Mutating a nanobody against a Bacteroidota protein

The target was a dinitrogenase iron-molybdenum cofactor biosynthesis domain-containing protein from Bacteroidota.

Target sequence: MTKVAIPIEKDCLSTHFGLCSHYVVFTIEKSKVVEKVKVKPDFTAIEEFPQWLIGMGVTDVVTYKINPVLIPEFIKSKINVFVGTNQIAPDLLVADYINGKLKSNEEILNS

Starting nanobody, numbered sequentially rather than by an antibody scheme: QVQLVESGGGLVQPGRSLRLSCAASGYDQFFSRMAWYRQAPGKQRELVASIIFRRYEYYADSVKGRFTISRDNGKNTVYLQMNSLKPEDTAVYYCNVNYRDYWGQGTQVTVSS

Predicted complex (target, then binder):
Amino acid sequence: MTKVAIPIEKDCLSTHFGLCSHYVVFTIEKSKVVEKVKVKPDFTAIEEFPQWLIGMGVTDVVTYKINPVLIPEFIKSKINVFVGTNQIAPDLLVADYINGKLKSNEEILNS
Amino acid sequence: QVQLVESGGGLVQPGRSLRLSCAASGYDQFFSRMAWYRQAPGKQRELVASIIFRRYEYYADSVKGRFTISRDNGKNTVYLQMNSLKPEDTAVYYCNVNYRDYWGQGTQVTVSS
């Protein structure tokens, strides 16, 4: 079972993980979205994100930018991270994920 | 559907080197994590090395300093350079992407005098 978390601002992928209005979490089984939920953390400290995602069973994060201190923590939690993806609607991003077409641009980590 | 194809194994003497390759074919998707595992007869599959993007490398203690993981994102391929091979490294080596439960046939590495 795969759970993909996407930070959302103005109905599209947010520019920054952690600085967004909310998150959408897609549950995927057998290449189909079986659940889509909107969630918002009740905390502000960046250090709480790994445990929050683990608690929801998130396996993947799709974002544009992300504070690089989170990447080692996500790695330790076995959460895959995609960065620098297109800033489009989350339904389109998850479709690319399911169809094996979702790209990352790791150069975004240098900016 | 991703297909993982491992290659580069063989029979070598202790102290020699091998370079393993694994191509993730059938997909044009970036995999944030690529990894090598190995399984010796009668043992559980164990993580040998992993690489996330081209930046975050992990190595099992038993291979640190001898093995190097790398990747070519343009070819969707992960490599394992294995130097100073020991009989204890004898195993079938498998690659893995994004913690998914997909496994290829593996490639046999045998280190013996």
């Amino acid at each position: 079972m795969t759970k993909v978390a996407i930070p959302i601002e103005k109905d599209c992928l947010s520019t920054h993980f952690g600085l967004c209005s909310h998150y959408v979490v897609f549950t995927i089984e057998k290449s189909k979205v079986v659940e889509k939920v909107k969630v918002k953390p009740d905390f502000t400290a960046i250090e709480e994100f790994p445990q929050w995602l683990i608690g929801m069973g998130v396996t993947d994060v799709v974002t544009y930018k992300i504070n690089p201190v989170l990447i080692p923590e996500f790695i330790k939690s076995k959460i895959n991270v995609f960065v620098g993806t297109n800033q489009i609607a989350p339904d389109l991003l998850v479709a690319d994920y399911i169809n094996g077409k979702l790209k990352s641009n790791e150069e975004i980590l240098n900016s | 559907q991703v297909q993982l194809v491992e290659s580069g194994g063989g029979l070598v003497q202790p102290g020699r080197s091998l370079r393993l390759s694994c191509a993730a074919s059938g997909y044009d998707q970036f995999f944030s994590r690529m990894a090598w595992y190995r399984q010796a007869p009668g043992k559980q599959r164990e993580l040998v090395a992993s690489i996330i993007f081209r930046r975050y490398e992990y190595y099992a203690d038993s291979v640190k300093g001898r093995f190097t993981i790398s990747r070519d994102n343009g070819k969707n391929t992960v490599y394992l350079q294995m130097n100073s091979l020991k009989p204890e490294d004898t195993a079938v080596y498998y690659c893995n992407v994004n913690y998914r439960d997909y496994w290829g046939q593996g490639t046999q590495v045998t280190v013996s005098s």

All structures here were computed, so every effect on binding is a prediction, not a measurement.

The starting design served as the first reference, meaning the best design so far. One variant combined Tyr27→Phe/Ser32→Gly/Tyr56→Ala. In CDR1, Tyr27 had rested against the target's Gly100 and Ser32 had hydrogen-bonded to its Val81 backbone, while Tyr56 in CDR2 had covered its Ile71 and Ile75. Taken together, the mutations appeared to strongly disfavor predicted binding. No reliable binding arrangement emerged, and the loss could not be assigned to any one mutation.

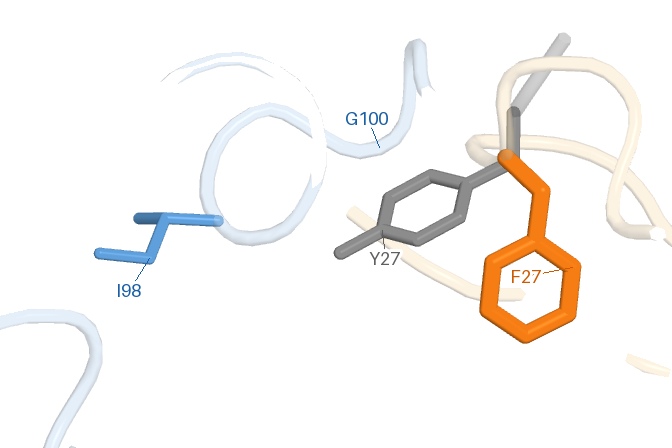
Tyr27→Phe near target Ile98 and Gly100, with the variant laid onto the earlier pose, the old side chain gray, the new one orange and target residues blue. Each close-up shows one of several predicted models, with close polar atoms joined by dashes; the text follows the consensus of the predictions, so the two can differ.

Arg55→Gly removed a CDR2 side chain that had leaned on the target's Leu109 and hydrogen-bonded to its Asn110. When it was modeled, the complex was destabilized. The binder's position became uncertain, perhaps because glycine left Leu109 uncovered and made the loop more flexible.

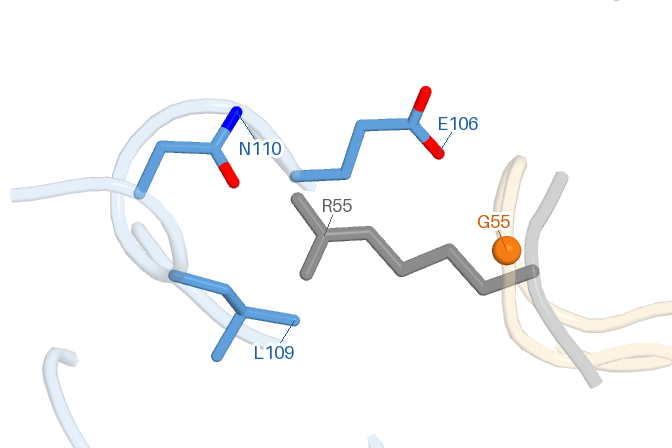
Arg55→Gly beside target Glu106, Leu109 and Asn110.

Gln29→Thr/Phe53→Val/Arg100→Asn touched all three CDRs. Gln29 had contacted the target's Gly100 and Leu102, Phe53 its Val81, Val83, Glu106 and Leu109, and Arg100 had hydrogen-bonded to its Tyr97. The combination rendered the binder much less sticky toward the target in the prediction. No dependable pose was found. Losing a ring from a largely hydrophobic patch was a plausible cause, but the other mutations may have mattered as much.

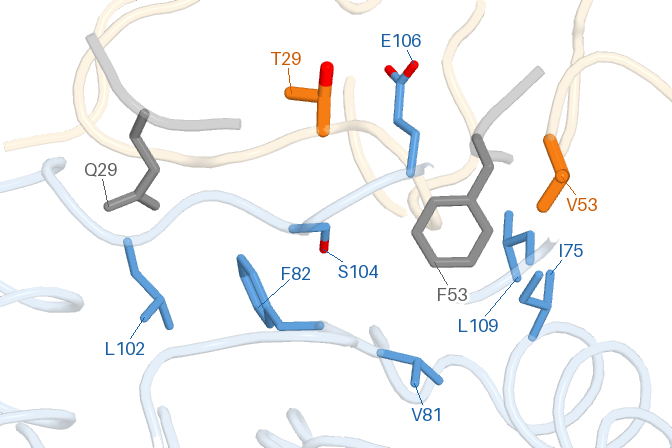
Phe53→Val and Gln29→Thr among target Val81, Phe82, Leu102, Glu106 and Leu109.

Ser32→Lys replaced the small residue that had bonded to the backbone of the target's Val81. Set against the target, this variant showed a large loss in predicted affinity. It could not be placed with confidence. A long, charged side chain probably did not fit where the binder approached the target's strand so closely.

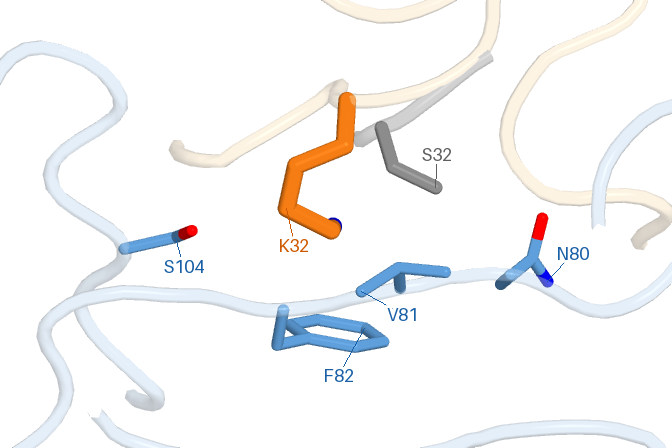
Ser32→Lys near target Asn80, Val81 and Phe82.

Tyr27→Gln exchanged the ring lying against the target's Gly100 for a flexible amide. Taken on its own, it appeared to favor predicted binding, and the variant became the reference. Gln27 only grazed the target's Ser31 and Gly100, but its neighbors rearranged. The binder's Phe30 and Ser32 gained backbone hydrogen bonds to the target's Asn80, and Phe30 reached its Phe82. Meanwhile, the binder's Asp28 lost a salt bridge to target Lys103, and backbone pairing with target Gly100 and Leu102 lapsed. The benefit therefore seemed indirect, arising from how CDR1 settled.

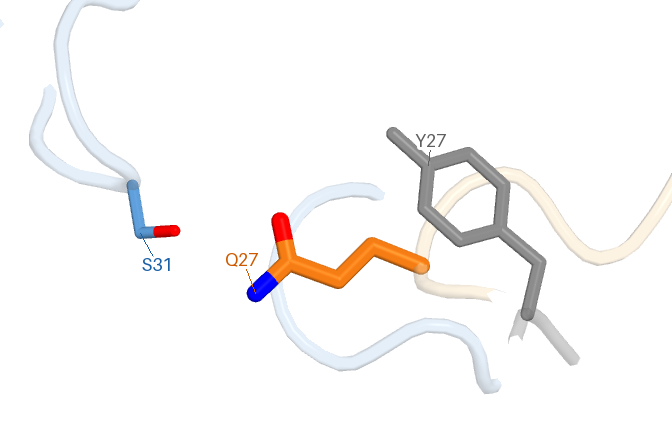
Tyr27→Gln near target Ser31, with the old binder laid onto the new pose.

Gln29→Asn/Ile52→Phe/Asn98→Pro altered residues that had touched the target's Gly100, Ile75 and Asn80, respectively, the last through a hydrogen bond. When the trio was modeled, the complex was stabilized, and all three were carried forward. Asn29 nestled against the target's Phe82, Tyr97 and Gly100 and bonded to the Tyr97 backbone. Phe52 spanned the target's helical Ile71 and Ile75, as the binder's Tyr56 now did too, whereas Pro98 merely brushed target Lys78. A closer polar fit and broader hydrophobic cover could both have helped, though no mutation was isolated.

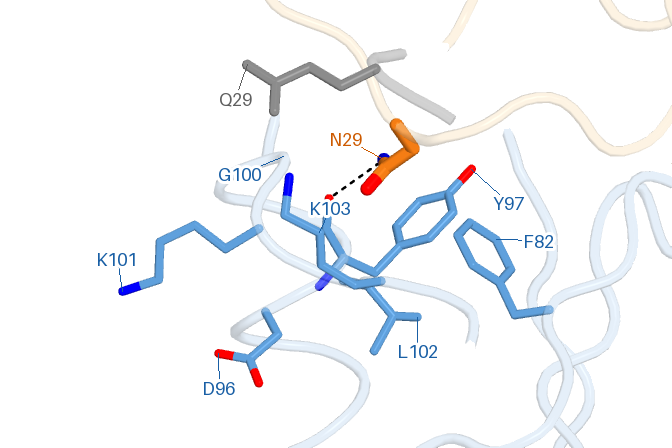
Gln29→Asn among target Phe82, Tyr97, Gly100 and Leu102.

The next variant carried Asp28→Ala/Ser32→Asn/Arg54→Glu. Asp28 had scarcely met the target's Gly100, Ser32 had hydrogen-bonded to its Asn80 and Val81, and Arg54 had formed a salt bridge with its Glu106. These mutations rendered the modeled binder far less sticky. The pose shifted, Ala28 made no lasting contact, Asn32 kept only the Val81 bond, and Glu54 hardly reached Glu106. The binder's Asn29 also lost target Phe82 and Tyr97. Repulsion between the glutamates may have contributed, but could not be separated from the other changes.

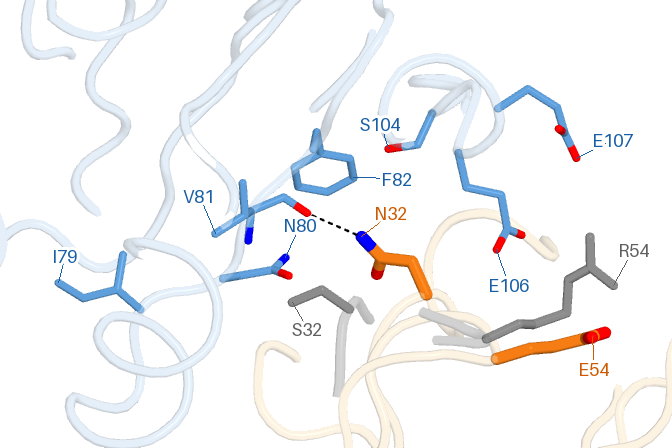
Ser32→Asn and Arg54→Glu near target Asn80, Val81 and Glu106.

Ser32→Gly alone stripped the side chain from a residue bonded to the target's Asn80 and Val81. The variant showed a large drop in computed affinity, with no trustworthy pose. Since both lysine and glycine had fared badly, smallness was apparently not enough, and the hydroxyl itself probably mattered.

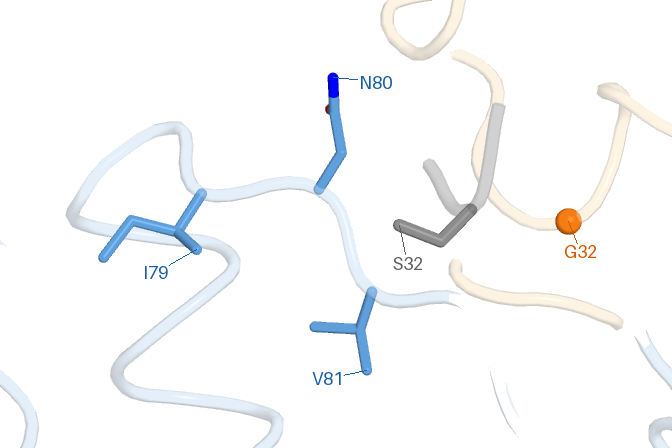
Ser32→Gly beside target Ile79, Asn80 and Val81.

Phe30→Ser shrank a CDR1 residue that had lain against the target's Ser104 and bonded through its backbone to the target's Asn80. By itself, it appeared to favor binding in the model, and it joined the reference. Ser30 kept the Asn80 bond, fitted against target Phe82, Lys103 and Ser104, and bonded to the backbones of Leu102 and Ser104. The binder's Asp28 also paired backbones with target Gly100. The smaller, polar residue likely let CDR1 draw close enough to make these bonds.

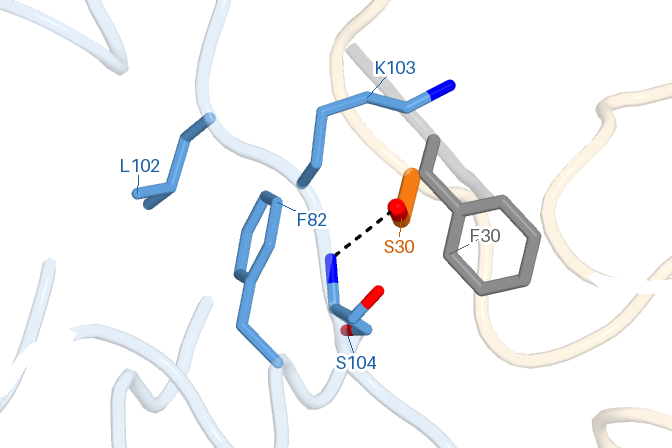
Phe30→Ser among target Phe82, Leu102, Lys103 and Ser104.

Arg55→Leu replaced a residue that by then both rested on the target's Leu109 and bonded to its backbone. When it was modeled, the complex was stabilized, and this variant became the reference. Leu55 kept only the nonpolar contact. In CDR3, Tyr99 moved from the target's Lys78 to its Thr59 and Asp60, while Arg100 lost its links to target Asp60 and Tyr97. Together with the glycine result, this suggested that position 55 needed hydrophobic bulk more than charge, although the CDR3 rearrangement may also have counted.

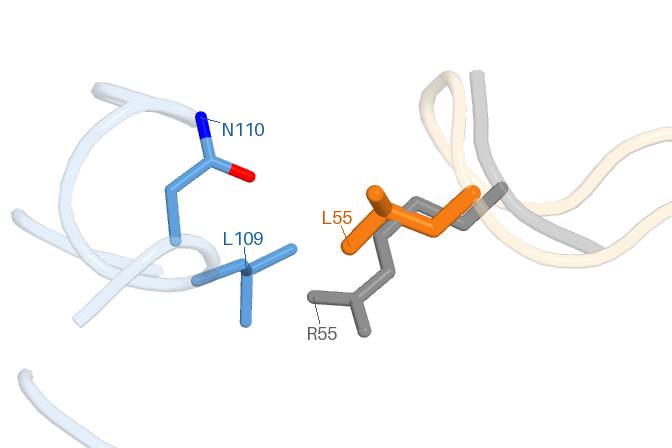
Arg55→Leu beside target Leu109 and Asn110.

Asn29→Tyr put a ring in place of an amide that had sat against the target's Phe82, Tyr97 and Gly100 and bonded to the backbones of its Tyr97, Gly100, Lys101 and Leu102. It rendered the binder much less sticky in the prediction. Tyr29 held no stable contact, and the neighboring Asp28 and Ser30 lost their backbone pairing with the target. The ring was probably too large for this niche and displaced the loop.

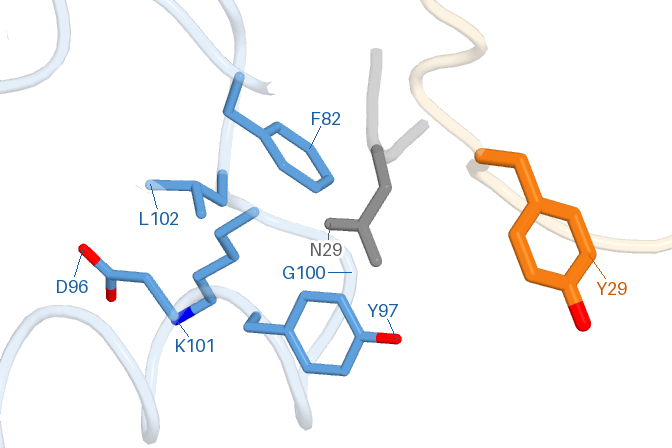
Asn29→Tyr near target Phe82, Tyr97, Gly100 and Leu102.

Phe53→Trp enlarged the CDR2 ring that had touched the target's Val83, Ser104, Glu106 and Leu109. This variant showed essentially no change in predicted affinity, so the reference stood. Trp53 reached further, to target Ile66, Ile71 and Val81, and bonded to the Val81 backbone. The site evidently had room, but the added contacts brought no clear benefit.

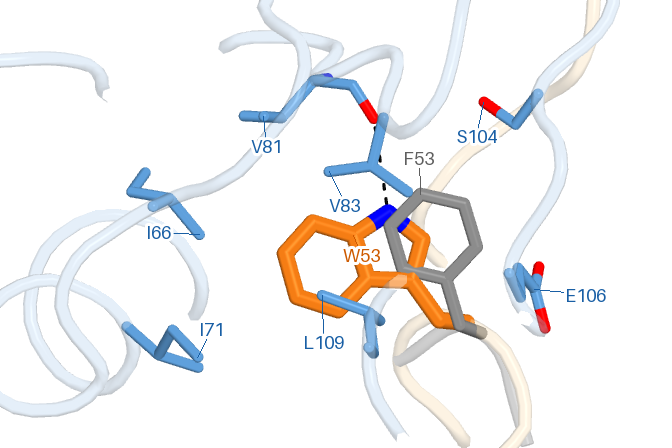
Phe53→Trp among target Ile66, Ile71, Val81, Val83 and Leu109.

Asn29→Phe again replaced the amide bonded to the target's backbone between Tyr97 and Leu102, this time with a wholly nonpolar ring. On its own, it appeared to strongly disfavor predicted binding. No convincing pose remained. As with tyrosine, excess bulk and the loss of the amide's hydrogen bonds were the likely causes.

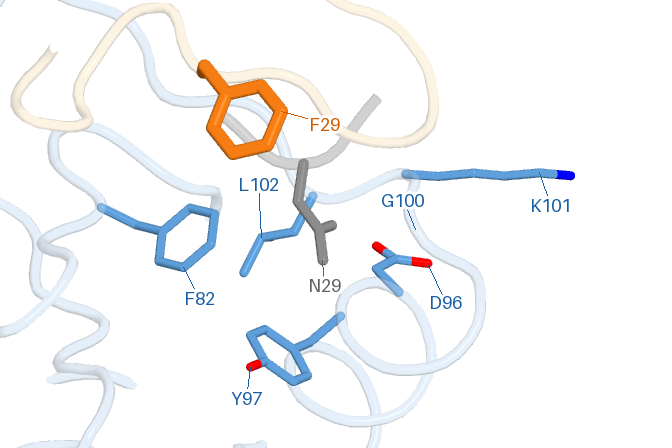
Asn29→Phe near target Phe82, Tyr97 and Gly100, with the variant laid onto the earlier pose.

Ser32→Asn, now made alone, exchanged the hydroxyl beside the target's Asn80 and Val81 for an amide. When it was modeled, the complex was greatly destabilized, and the binder had no well-defined position. Even a modestly larger hydrogen-bonding group apparently could not match serine's geometry. This mutation might thus have been enough to explain the earlier loss with Asp28→Ala/Ser32→Asn/Arg54→Glu.

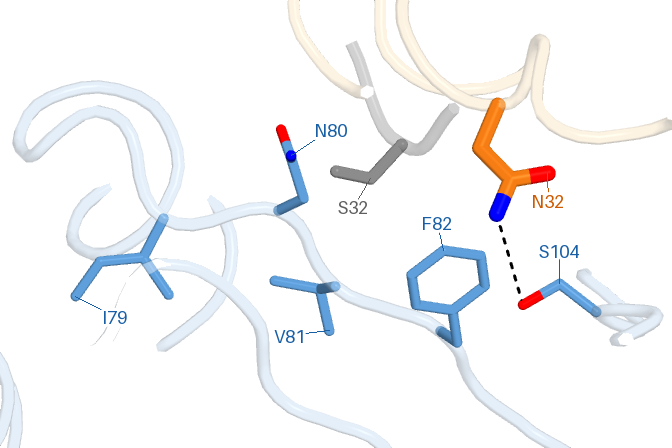
Ser32→Asn near target Asn80, Val81 and Phe82.

Phe52→Met swapped the CDR2 ring covering the target's Ile71 and Ile75 for a flexible hydrophobic chain. It rendered the modeled binder less sticky. Met52 touched target Ile71 and Pro72 but left Ile75, and the binder's Tyr56 lost Ile71. A regained salt bridge from the binder's Asp28 to target Lys103 did not compensate. A rigid, flat ring probably covered this helix face better.

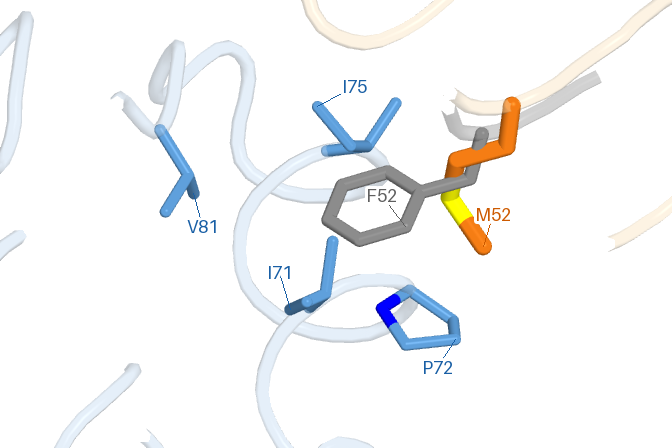
Phe52→Met beside target Ile71, Pro72 and Ile75.

Phe53→Tyr added a hydroxyl to the ring lying against the target's Val83, Ser104, Glu106 and Leu109. The variant showed no real change in computed affinity and was not kept. Tyr53 preserved those contacts and added hydrogen bonds to target Ser104 and the Val81 backbone. These may only have repaid the cost of taking a hydroxyl out of water.

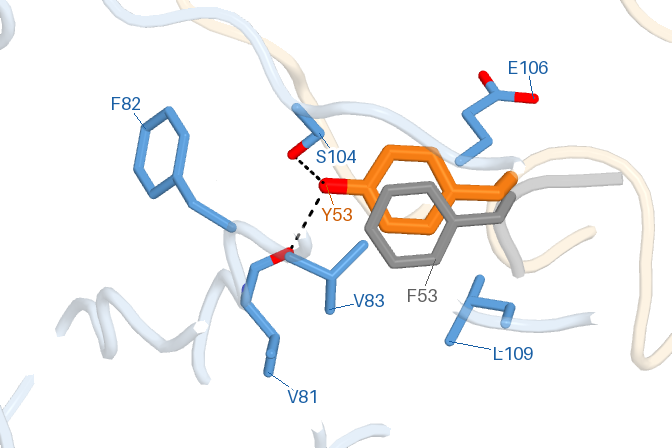
Phe53→Tyr among target Val81, Val83, Ser104, Glu106 and Leu109.

Tyr99→Ile replaced a CDR3 residue that had lain against the target's Thr59, Asp60 and Asn80 and hydrogen-bonded to its Asp60 and Tyr97. Taken alone, it appeared to disfavor predicted binding, leaving the reference unchanged. Ile99 touched only target Lys78 and Asn80, while the binder's Arg100 took up contacts with Thr59 and Asp60. Isoleucine presumably lacked the reach and the hydroxyl that suited this polar patch.

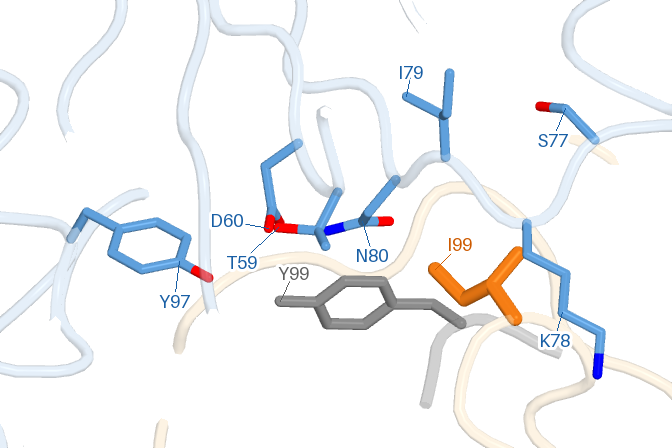
Tyr99→Ile near target Thr59, Asp60, Lys78, Asn80 and Tyr97.

The best design overall carried Tyr27→Gln/Gln29→Asn/Phe30→Ser/Ile52→Phe/Arg55→Leu/Asn98→Pro. It was predicted to bind far better than the starting nanobody, with a confidently modeled interface.

Final sequence: QVQLVESGGGLVQPGRSLRLSCAASGQDNSFSRMAWYRQAPGKQRELVASIFFRLYEYYADSVKGRFTISRDNGKNTVYLQMNSLKPEDTAVYYCNVPYRDYWGQGTQVTVSS

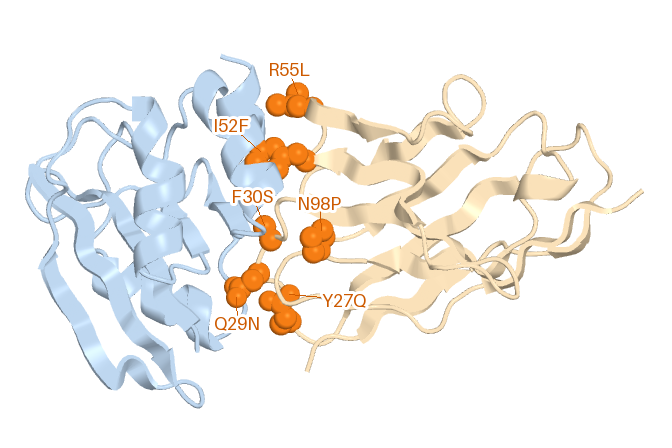
The whole final complex, with the target pale blue, the binder pale orange and the side chains that differ from the start as orange spheres.

Against the target's strand at Asn80 to Phe82 and its stretch from Tyr97 to Ser104, the predictions favored compact, polar CDR1 residues that could hydrogen-bond to exposed backbone: Asn29, Ser30 and Ser32. Glutamine was preferred to tyrosine at binder position 27, apparently for its effect on the loop. The changes to avoid most were rings at position 29 and replacement of Ser32, where glycine, asparagine and lysine all caused large predicted losses.

In CDR2, the predictions favored hydrophobic cover. Phe52, alongside Tyr56, lay over the target's Ile71 and Ile75, and methionine served less well at 52. Phenylalanine, tyrosine and tryptophan were about equal at position 53, facing target Val83 and Leu109. Leucine at 55 suited target Leu109 better than arginine, which in turn did better than glycine. An acidic residue at 54, opposite target Glu106, was suspect but never tested alone. In CDR3, the predictions favored keeping Tyr99, whose ring and hydroxyl engaged the target's polar patch of Thr59, Asp60, Asn80 and Tyr97.